# Mutating a minibinder against a HigA family antidote protein

The target is a HigA family addiction module antidote protein from Actinomycetes.

Target sequence: MSQYRLAQATGLPQTRISEIVRGRRSITTDTALRLSRALGVDDRFWINIQTDYDLEVARDQHADDLSRVVLLVAG

Starting binder sequence: MEEEEELAEIEAMFSVGEKLLSPEEFKRIRDRHPEIFKLAIQFVKNMRKKGLSKPTERRIFRRLKKNLLEAFAEQLKKEFEKAQ

Modelled complex:
């Protein structure tokens, strides 16, 4: 599929799609919903992929600071 | 081709990992939704360029595979079953 067809189907600028495909831009919620609808998958599909990526990267990059976060005792 | 090699790598990930789909089931989903797998391949390529640690890379791959399988497992069930 061309990036042009995807831009037309989603209503997104072709430059934004190019940046996402090239890894230069994160997928926002609005973009994720549009991509999911255009590609015929669940609305959560692209949101989950971007969130999982961001989560794992953040865990790796901020491991020391996160290890200092205190667990609140339930009770 | 380079695209086919990367697609085969993603396919191997789905076949070996959680074993939620057979290779045959994965092939059907891939053939019906080629655009989604092309985007997933580009996502994997871009992630590998960032130089993440291997454990982090493996966790991201595992989550990507799970998300793709979950997105399409329901679709496959609807094709073979008329539940509801």
């Amino acid at each position: 599929m061309s990036q042009y067809r995807l831009a037309q189907a989603t209503g997104l600028p072709q430059t934004r799609i190019s940046e996402i495909v090239r890894g230069r831009r994160s997928i926002t919620t609005d973009t994720a919903l549009r991509l999911s609808r255009a590609l015929g998958v669940d609305d959560r599909f692209w949101i989950n992929i971007q969130t999982d990526y961001d989560l794992e990267v953040a865990r790796d990059q901020h491991a020391d600071d996160l290890s200092r976060v205190v667990l609140l005792v339930a009770g | 081709m380079e695209e086919e090699e990367e697609l085969a790598e993603i396919e191997a990930m789905f076949s070996v990992g959680e074993k939620l789909l057979s290779p045959e089931e994965f092939k059907r989903i891939r053939d019906r939704h080629p655009e989604i797998f092309k985007l997933a391949i580009q996502f994997v390529k871009n992630m590998r360029k960032k130089g993440l640690s291997k454990p982090t890379e493996r966790r991201i791959f595992r989550r990507l595979k799970k998300n793709l399988l979950e997105a399409f497992a329901e679709q496959l069930k609807k094709e073979f079953e008329k539940a509801q």

All structures and binding outcomes described here are computed predictions, and none has been measured in an experiment.

## Round 1: T56R, R63N and F72M

Predicted binding after T56R, R63N and F72M is worse than that of the parent, the best design so far, which here is the starting binder. All three mutations lie in helix 4, where they relocate a positive charge and remove an aromatic ring. Neither design docks reliably, so contacts cannot explain the decline.

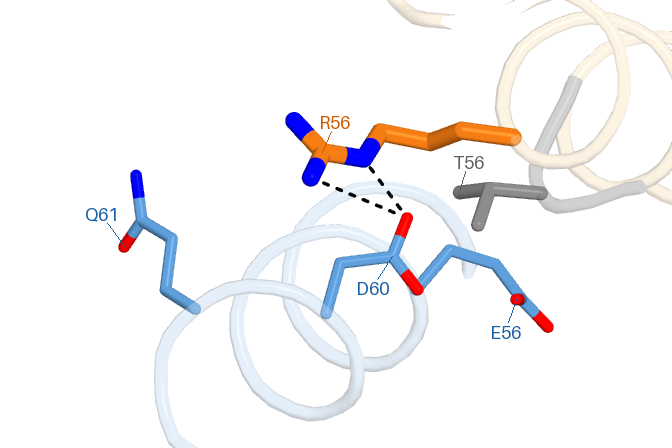
T56R is shown with target E56, D60 and Q61, with the old side chain in gray, the new one in orange and target residues in blue. Throughout, dashed lines are the polar contacts of just the one model drawn; the discussion ignores those that don't recur across predictions.

## Round 2: N46R, S53L and R63K

Modelling N46R, S53L and R63K suggests poorer binding. The binder gains a charge in helix 3, exchanges a loop hydroxyl for a hydrophobic group and swaps basic residues in helix 4. Its placement remains uncertain, and no single mutation can be blamed.

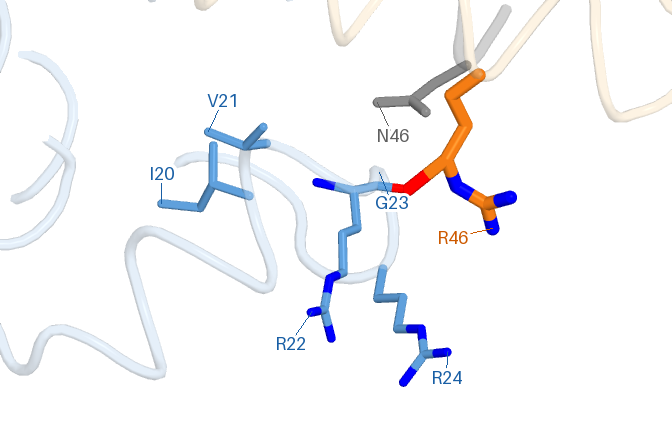
N46R is shown with target I20, V21, R22, G23 and R24.

## Round 3: F43G

Introducing F43G is expected to lower binding. Glycine removes a large hydrophobic side chain from helix 3 and may loosen the helix, although there is no dependable complex to support either explanation.

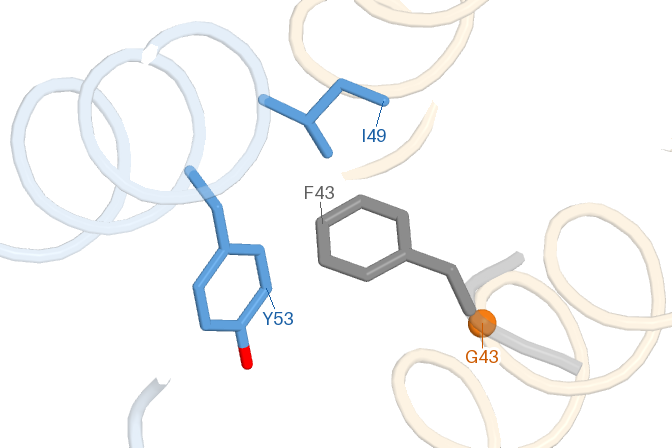
F43G is shown with target I49 and Y53.

## Round 4: F43Y

The same binder position is changed by F43Y, and the predicted outcome is a decline. Tyrosine keeps the ring but adds a polar hydroxyl. The two substitutions together hint at a preference for nonpolar bulk here, though the docking is still unresolved.

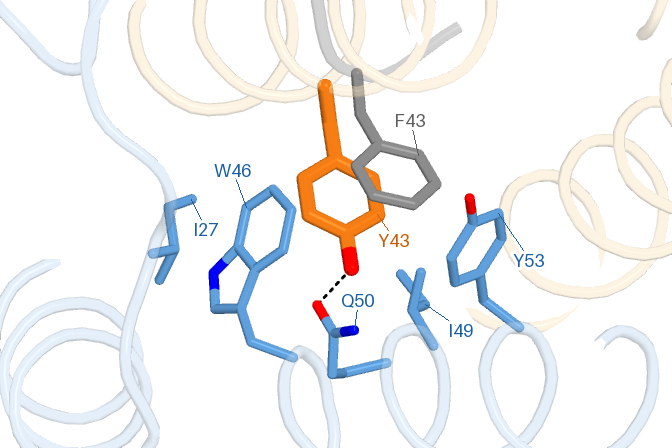
F43Y is shown with target I27, W46, I49, Q50 and Y53.

## Round 5: L39E, L52F and L68F

In a word, the prediction for L39E, L52F and L68F is worse. One binder leucine, in helix 3, becomes acidic, while those in the loop and helix 4 become aromatic. There are no trustworthy contacts to account for the result.

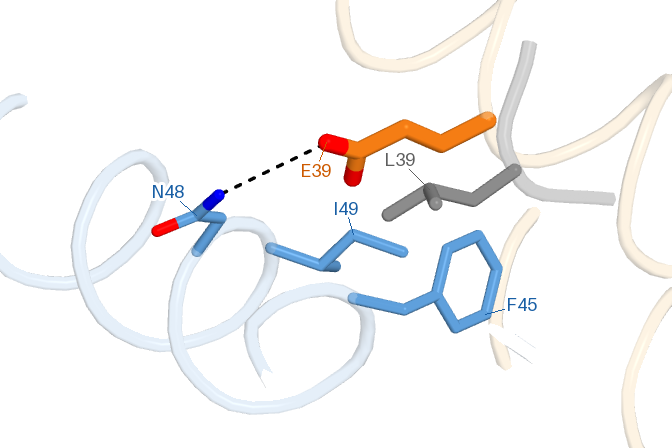
L39E is shown with target F45, N48 and I49, with the old binder superimposed on the new placement.

## Round 6: K38R

Computed binding after K38R is about on par with that of the parent. This helix 3 mutation preserves the positive charge and leaves the binder without a settled position. It is not kept.

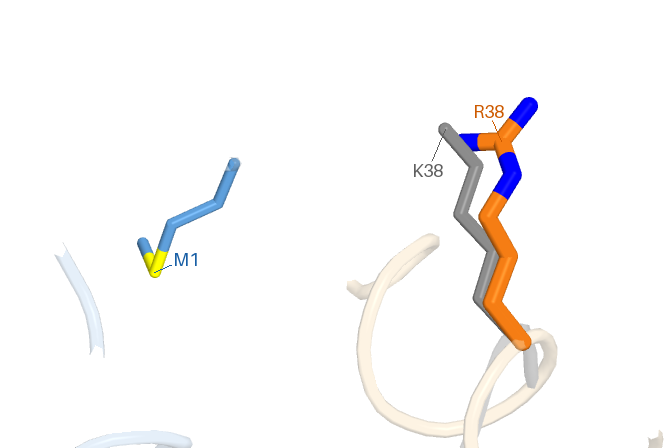
K38R is shown with target M1.

## Round 7: L64I

Modelling L64I suggests essentially unchanged binding. Moving the branch point of this helix 4 side chain preserves its size and hydrophobicity, and the docking stays uncertain. The starting binder remains the parent.

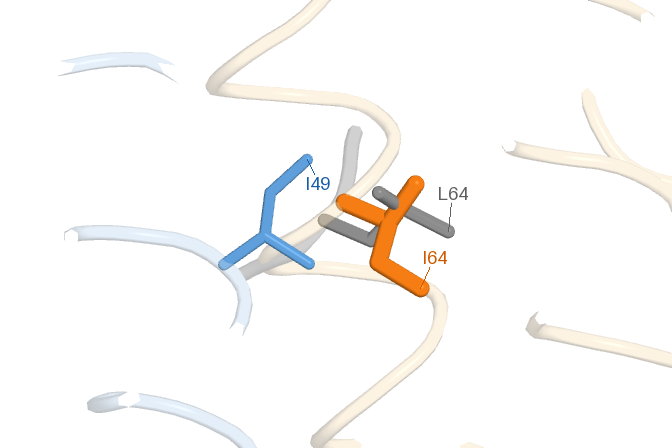
L64I is shown with target I49.

## Round 8: E35M and L39I

Introducing E35M and L39I is predicted to raise binding greatly. The binder now takes a well-defined position, with both of these helix 3 residues at the interface. Its M35 rests against target Q3, L6 and L39, while its I39 meets target V21 and W46.

This surface is largely hydrophobic, so methionine plausibly fits where a charged glutamate would be costly to bury. Isoleucine may also match the local shape better than leucine. The two effects cannot be separated, and both mutations pass into the new parent.

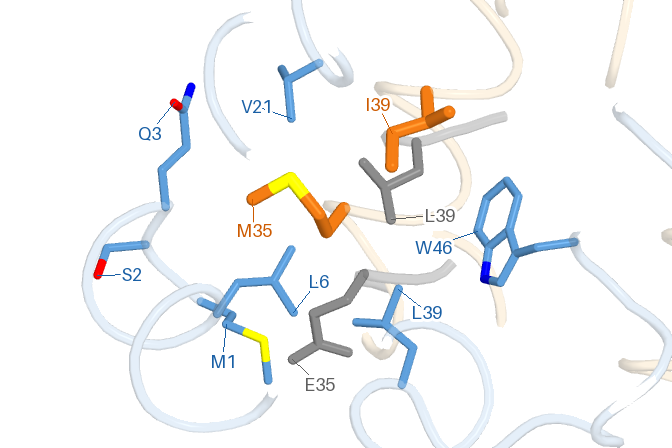
E35M and L39I are shown with target residues including Q3, L6, V21, L39 and W46.

## Round 9: K38T, N46W and K50F

Helix 3 receives K38T, N46W and K50F, and the outcome is a steep decline in predicted binding. In the parent, K38 lies against target V21, N46 hydrogen bonds to the backbone of target G23, and K50 contacts target Y53 and V57. The mutant no longer docks reliably. Rigid rings and a short threonine may substitute poorly for these more flexible polar side chains.

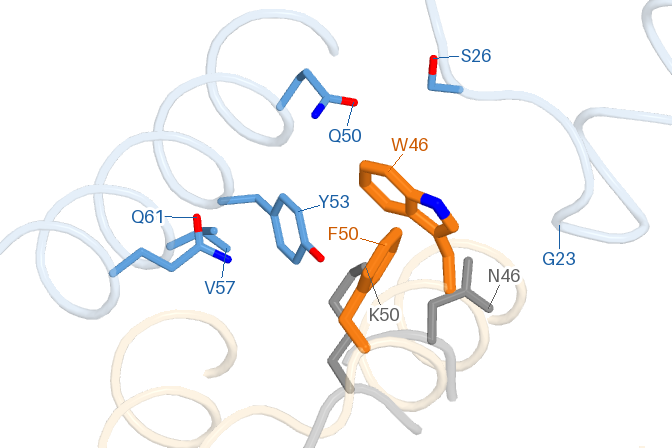
N46W and K50F are shown with target residues including G23, Y53 and V57.

## Round 10: M47E

In short, the prediction for M47E is far worse. The parent's M47, in helix 3, leans on target Y53, and with glutamate the binder loses its defined placement. Methionine suits aromatic surfaces, whereas a carboxylate probably pays heavily for shedding water beside this ring.

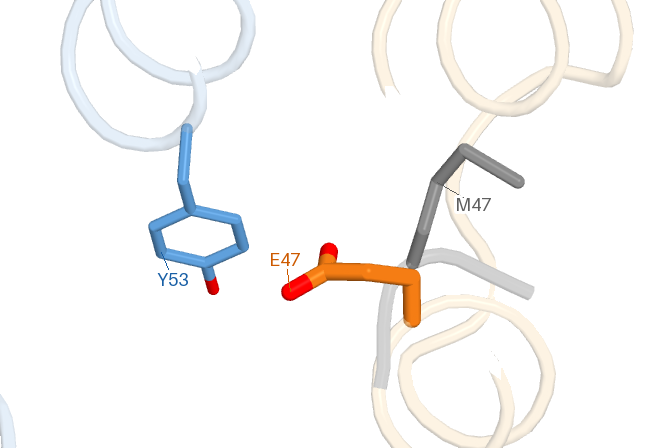
M47E is shown with target Y53.

## Round 11: N46Q

Predicted binding after N46Q is better than that of the parent. In helix 3, asparagine's hydrogen bond to the backbone of target G23 gives way to glutamine packing against the same residue. Binder I39 also gains contact with target I20. The longer amide may let the helix settle more comfortably, outweighing the lost bond. N46Q is carried forward.

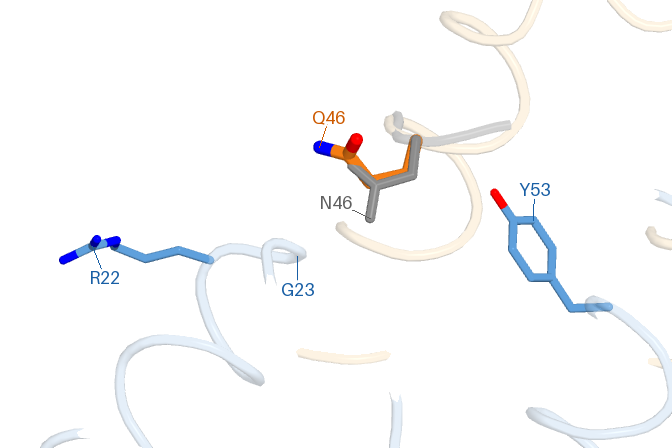
N46Q is shown with target R22, G23 and Y53.

## Round 12: F43V and K50Y

Modelling F43V and K50Y suggests much poorer binding. In the parent's helix 3, F43 nestles among target I27, I49, Q50 and Y53, and K50 lies along target Y53 and V57. The mutant has no dependable placement. Valine is probably too small to replace the ring, consistent with F43G, but the tyrosine may also contribute.

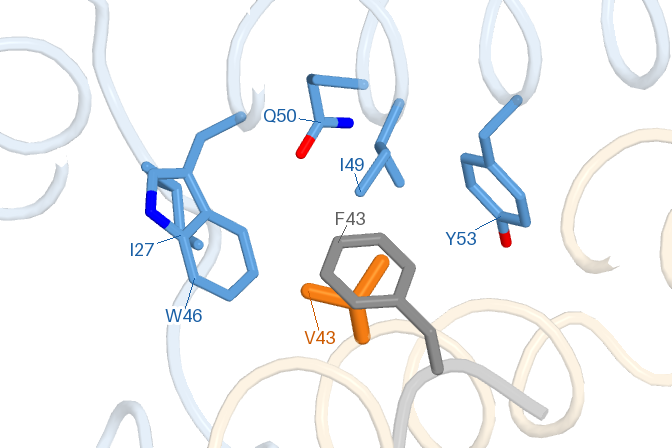
F43V is shown with target I27, W46, I49, Q50 and Y53.

## Round 13: P34G and L52I

Introducing P34G and L52I is expected to lower binding sharply. Binder P34, in helix 3, only grazes target M1, while loop residue L52 sits against target V57 and D60. With both replaced, the docking becomes uncertain. Glycine may make the helix too mobile, or isoleucine's branch near the backbone may disturb the loop.

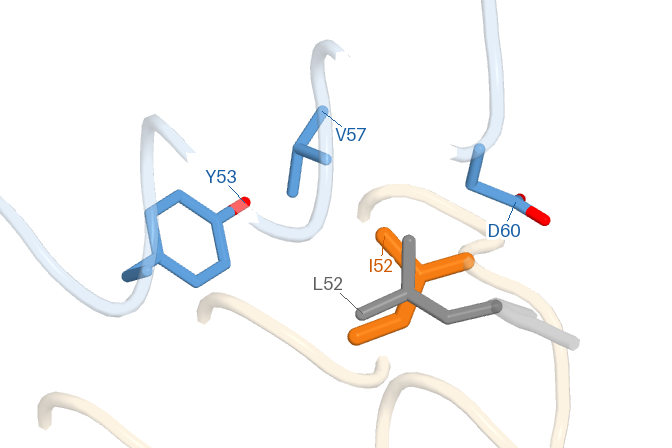
L52I is shown with target Y53, V57 and D60.

## Round 14: A12E, K38R and I60L

The binder receives A12E, K38R and I60L, and the predicted outcome is an improvement. Position 12, in helix 1, has no lasting target contact before or after. R38, in helix 3, touches target V21 just as lysine does. In helix 4, L60 keeps isoleucine's contacts with target Y53 and E56 and adds D52.

Elsewhere, binder Q46 shifts from target G23 to Y53, binder Q42 picks up G23, and binder F43 and K50 leave Y53. Leucine's shape may encourage this rearrangement, but its effect is not isolated. All three mutations enter the new parent.

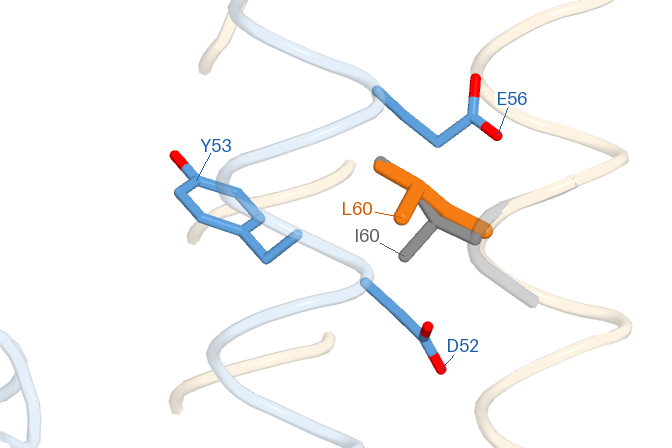
I60L is shown with target D52, Y53 and E56.

## Round 15: L68V

Computed binding after L68V is far worse than that of the parent. Both side chains reach target F45 from helix 4, but target Y53 loses binder M47 and regains binder F43. The contacts alone hardly explain so large a drop. The shorter valine may cover F45 less well, and it is also less favorable in a helix.

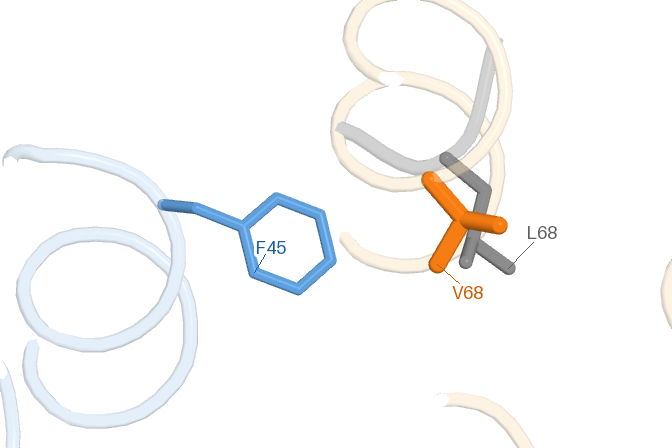
L68V is shown with target F45.

## Round 16: K27A and R63K

Modelling K27A and R63K suggests much poorer binding. Binder position 27, in helix 2, makes no persistent target contact in either form. In helix 4, R63 lies against target D52 and forms a salt bridge with target E56, despite the nearby positive charge of target R59. Lysine retains only the D52 contact. Binder M35 also loses target S2, and binder M47 loses target Y53. The missing salt bridge may matter, but so may an indirect effect of K27A.

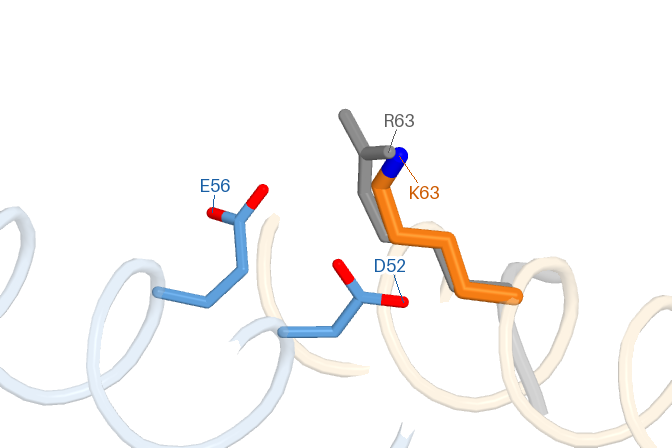
R63K is shown with target D52 and E56.

## Round 17: Q42G

Introducing Q42G is predicted to lower binding. From helix 3, glutamine lies across target V21, R22 and G23, whereas glycine merely brushes I20, V21 and G23. Binder I39, K45 and Q46 gain contacts, while binder I36 loses target F45. Those gains apparently fail to offset the missing side chain and a more flexible helix.

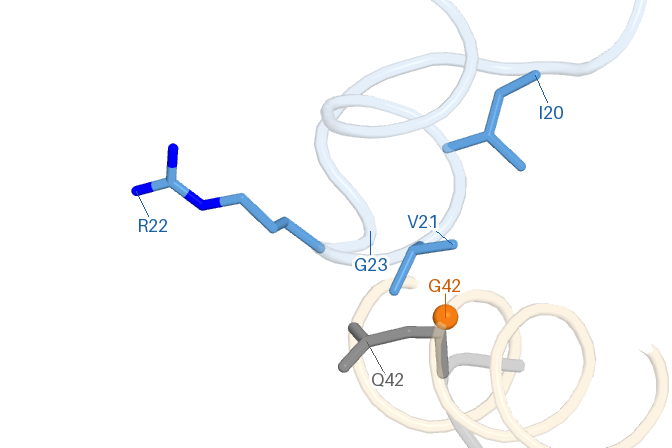
Q42G is shown with target I20, V21, R22 and G23.

## Round 18: R63K

R63K is now made alone, and the outcome for predicted binding is a decline. This time lysine keeps the contact with target D52, the salt bridge to E56 and the proximity to R59. However, binder M47 loses target Y53 and binder L60 loses target D52. Charge alone therefore seems insufficient, and arginine's longer reach and broad tip may support the neighboring packing. The larger drop in round 16 suggests that K27A adds a cost there.

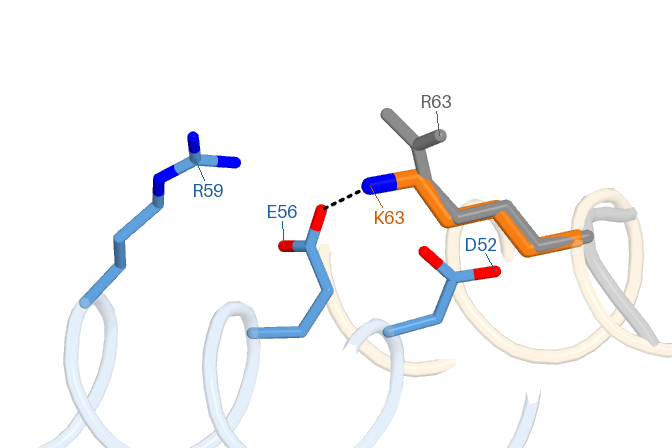
R63K is shown with target D52, E56 and R59.

## The resulting design

The best design is that of round 14, which carries A12E, E35M, K38R, L39I, N46Q and I60L. Its predicted binding is far better than that of the starting binder, and its modelled interface is well defined.

Final binder sequence: MEEEEELAEIEEMFSVGEKLLSPEEFKRIRDRHPMIFRIAIQFVKQMRKKGLSKPTERRLFRRLKKNLLEAFAEQLKKEFEKAQ

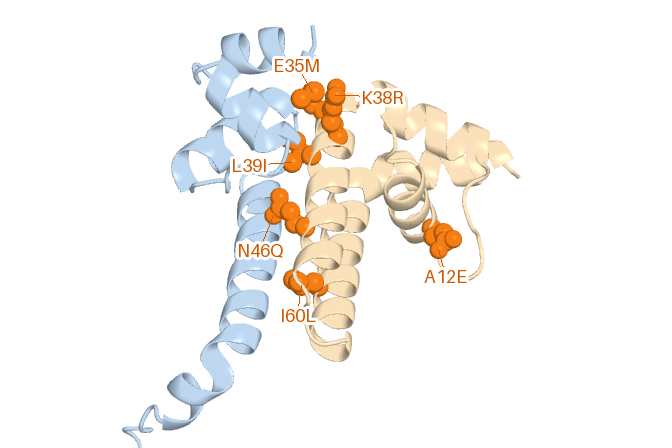
The whole final complex is shown with the target in pale blue, the binder in pale orange and side chains that differ from the start as orange spheres.

## What this target wants from a binder

The predictions favor a hydrophobic face on binder helix 3: M35 against target L6, I36 and I39 around target W46, a large nonpolar ring at position 43 beside target I27 and I49, and M47 on target Y53. Long polar side chains border this face, with binder R38 and Q42 on target V21, Q46 on target Y53 and K50 on target V57.

In the binder's loop and helix 4, the favored design places leucines at 52, 60, 64 and 68 against target V57, Y53, I49 and F45, respectively. It also supplies partners for the target's acids. Binder S53 and T56 hydrogen bond to target D60, binder N67 does so to target D52, and binder R59 and R63 form salt bridges with target E56.

Single mutations in the binder argue against glycine at 42, glycine or tyrosine at 43, glutamate at 47, lysine at 63 and valine at 68. Aromatic residues at 46 or 50 and the loss of P34 or K27 are suspect, though tested only in combination. Overall, the predictions favor a close match in shape as well as chemistry, since even conservative substitutions can weaken modelled binding.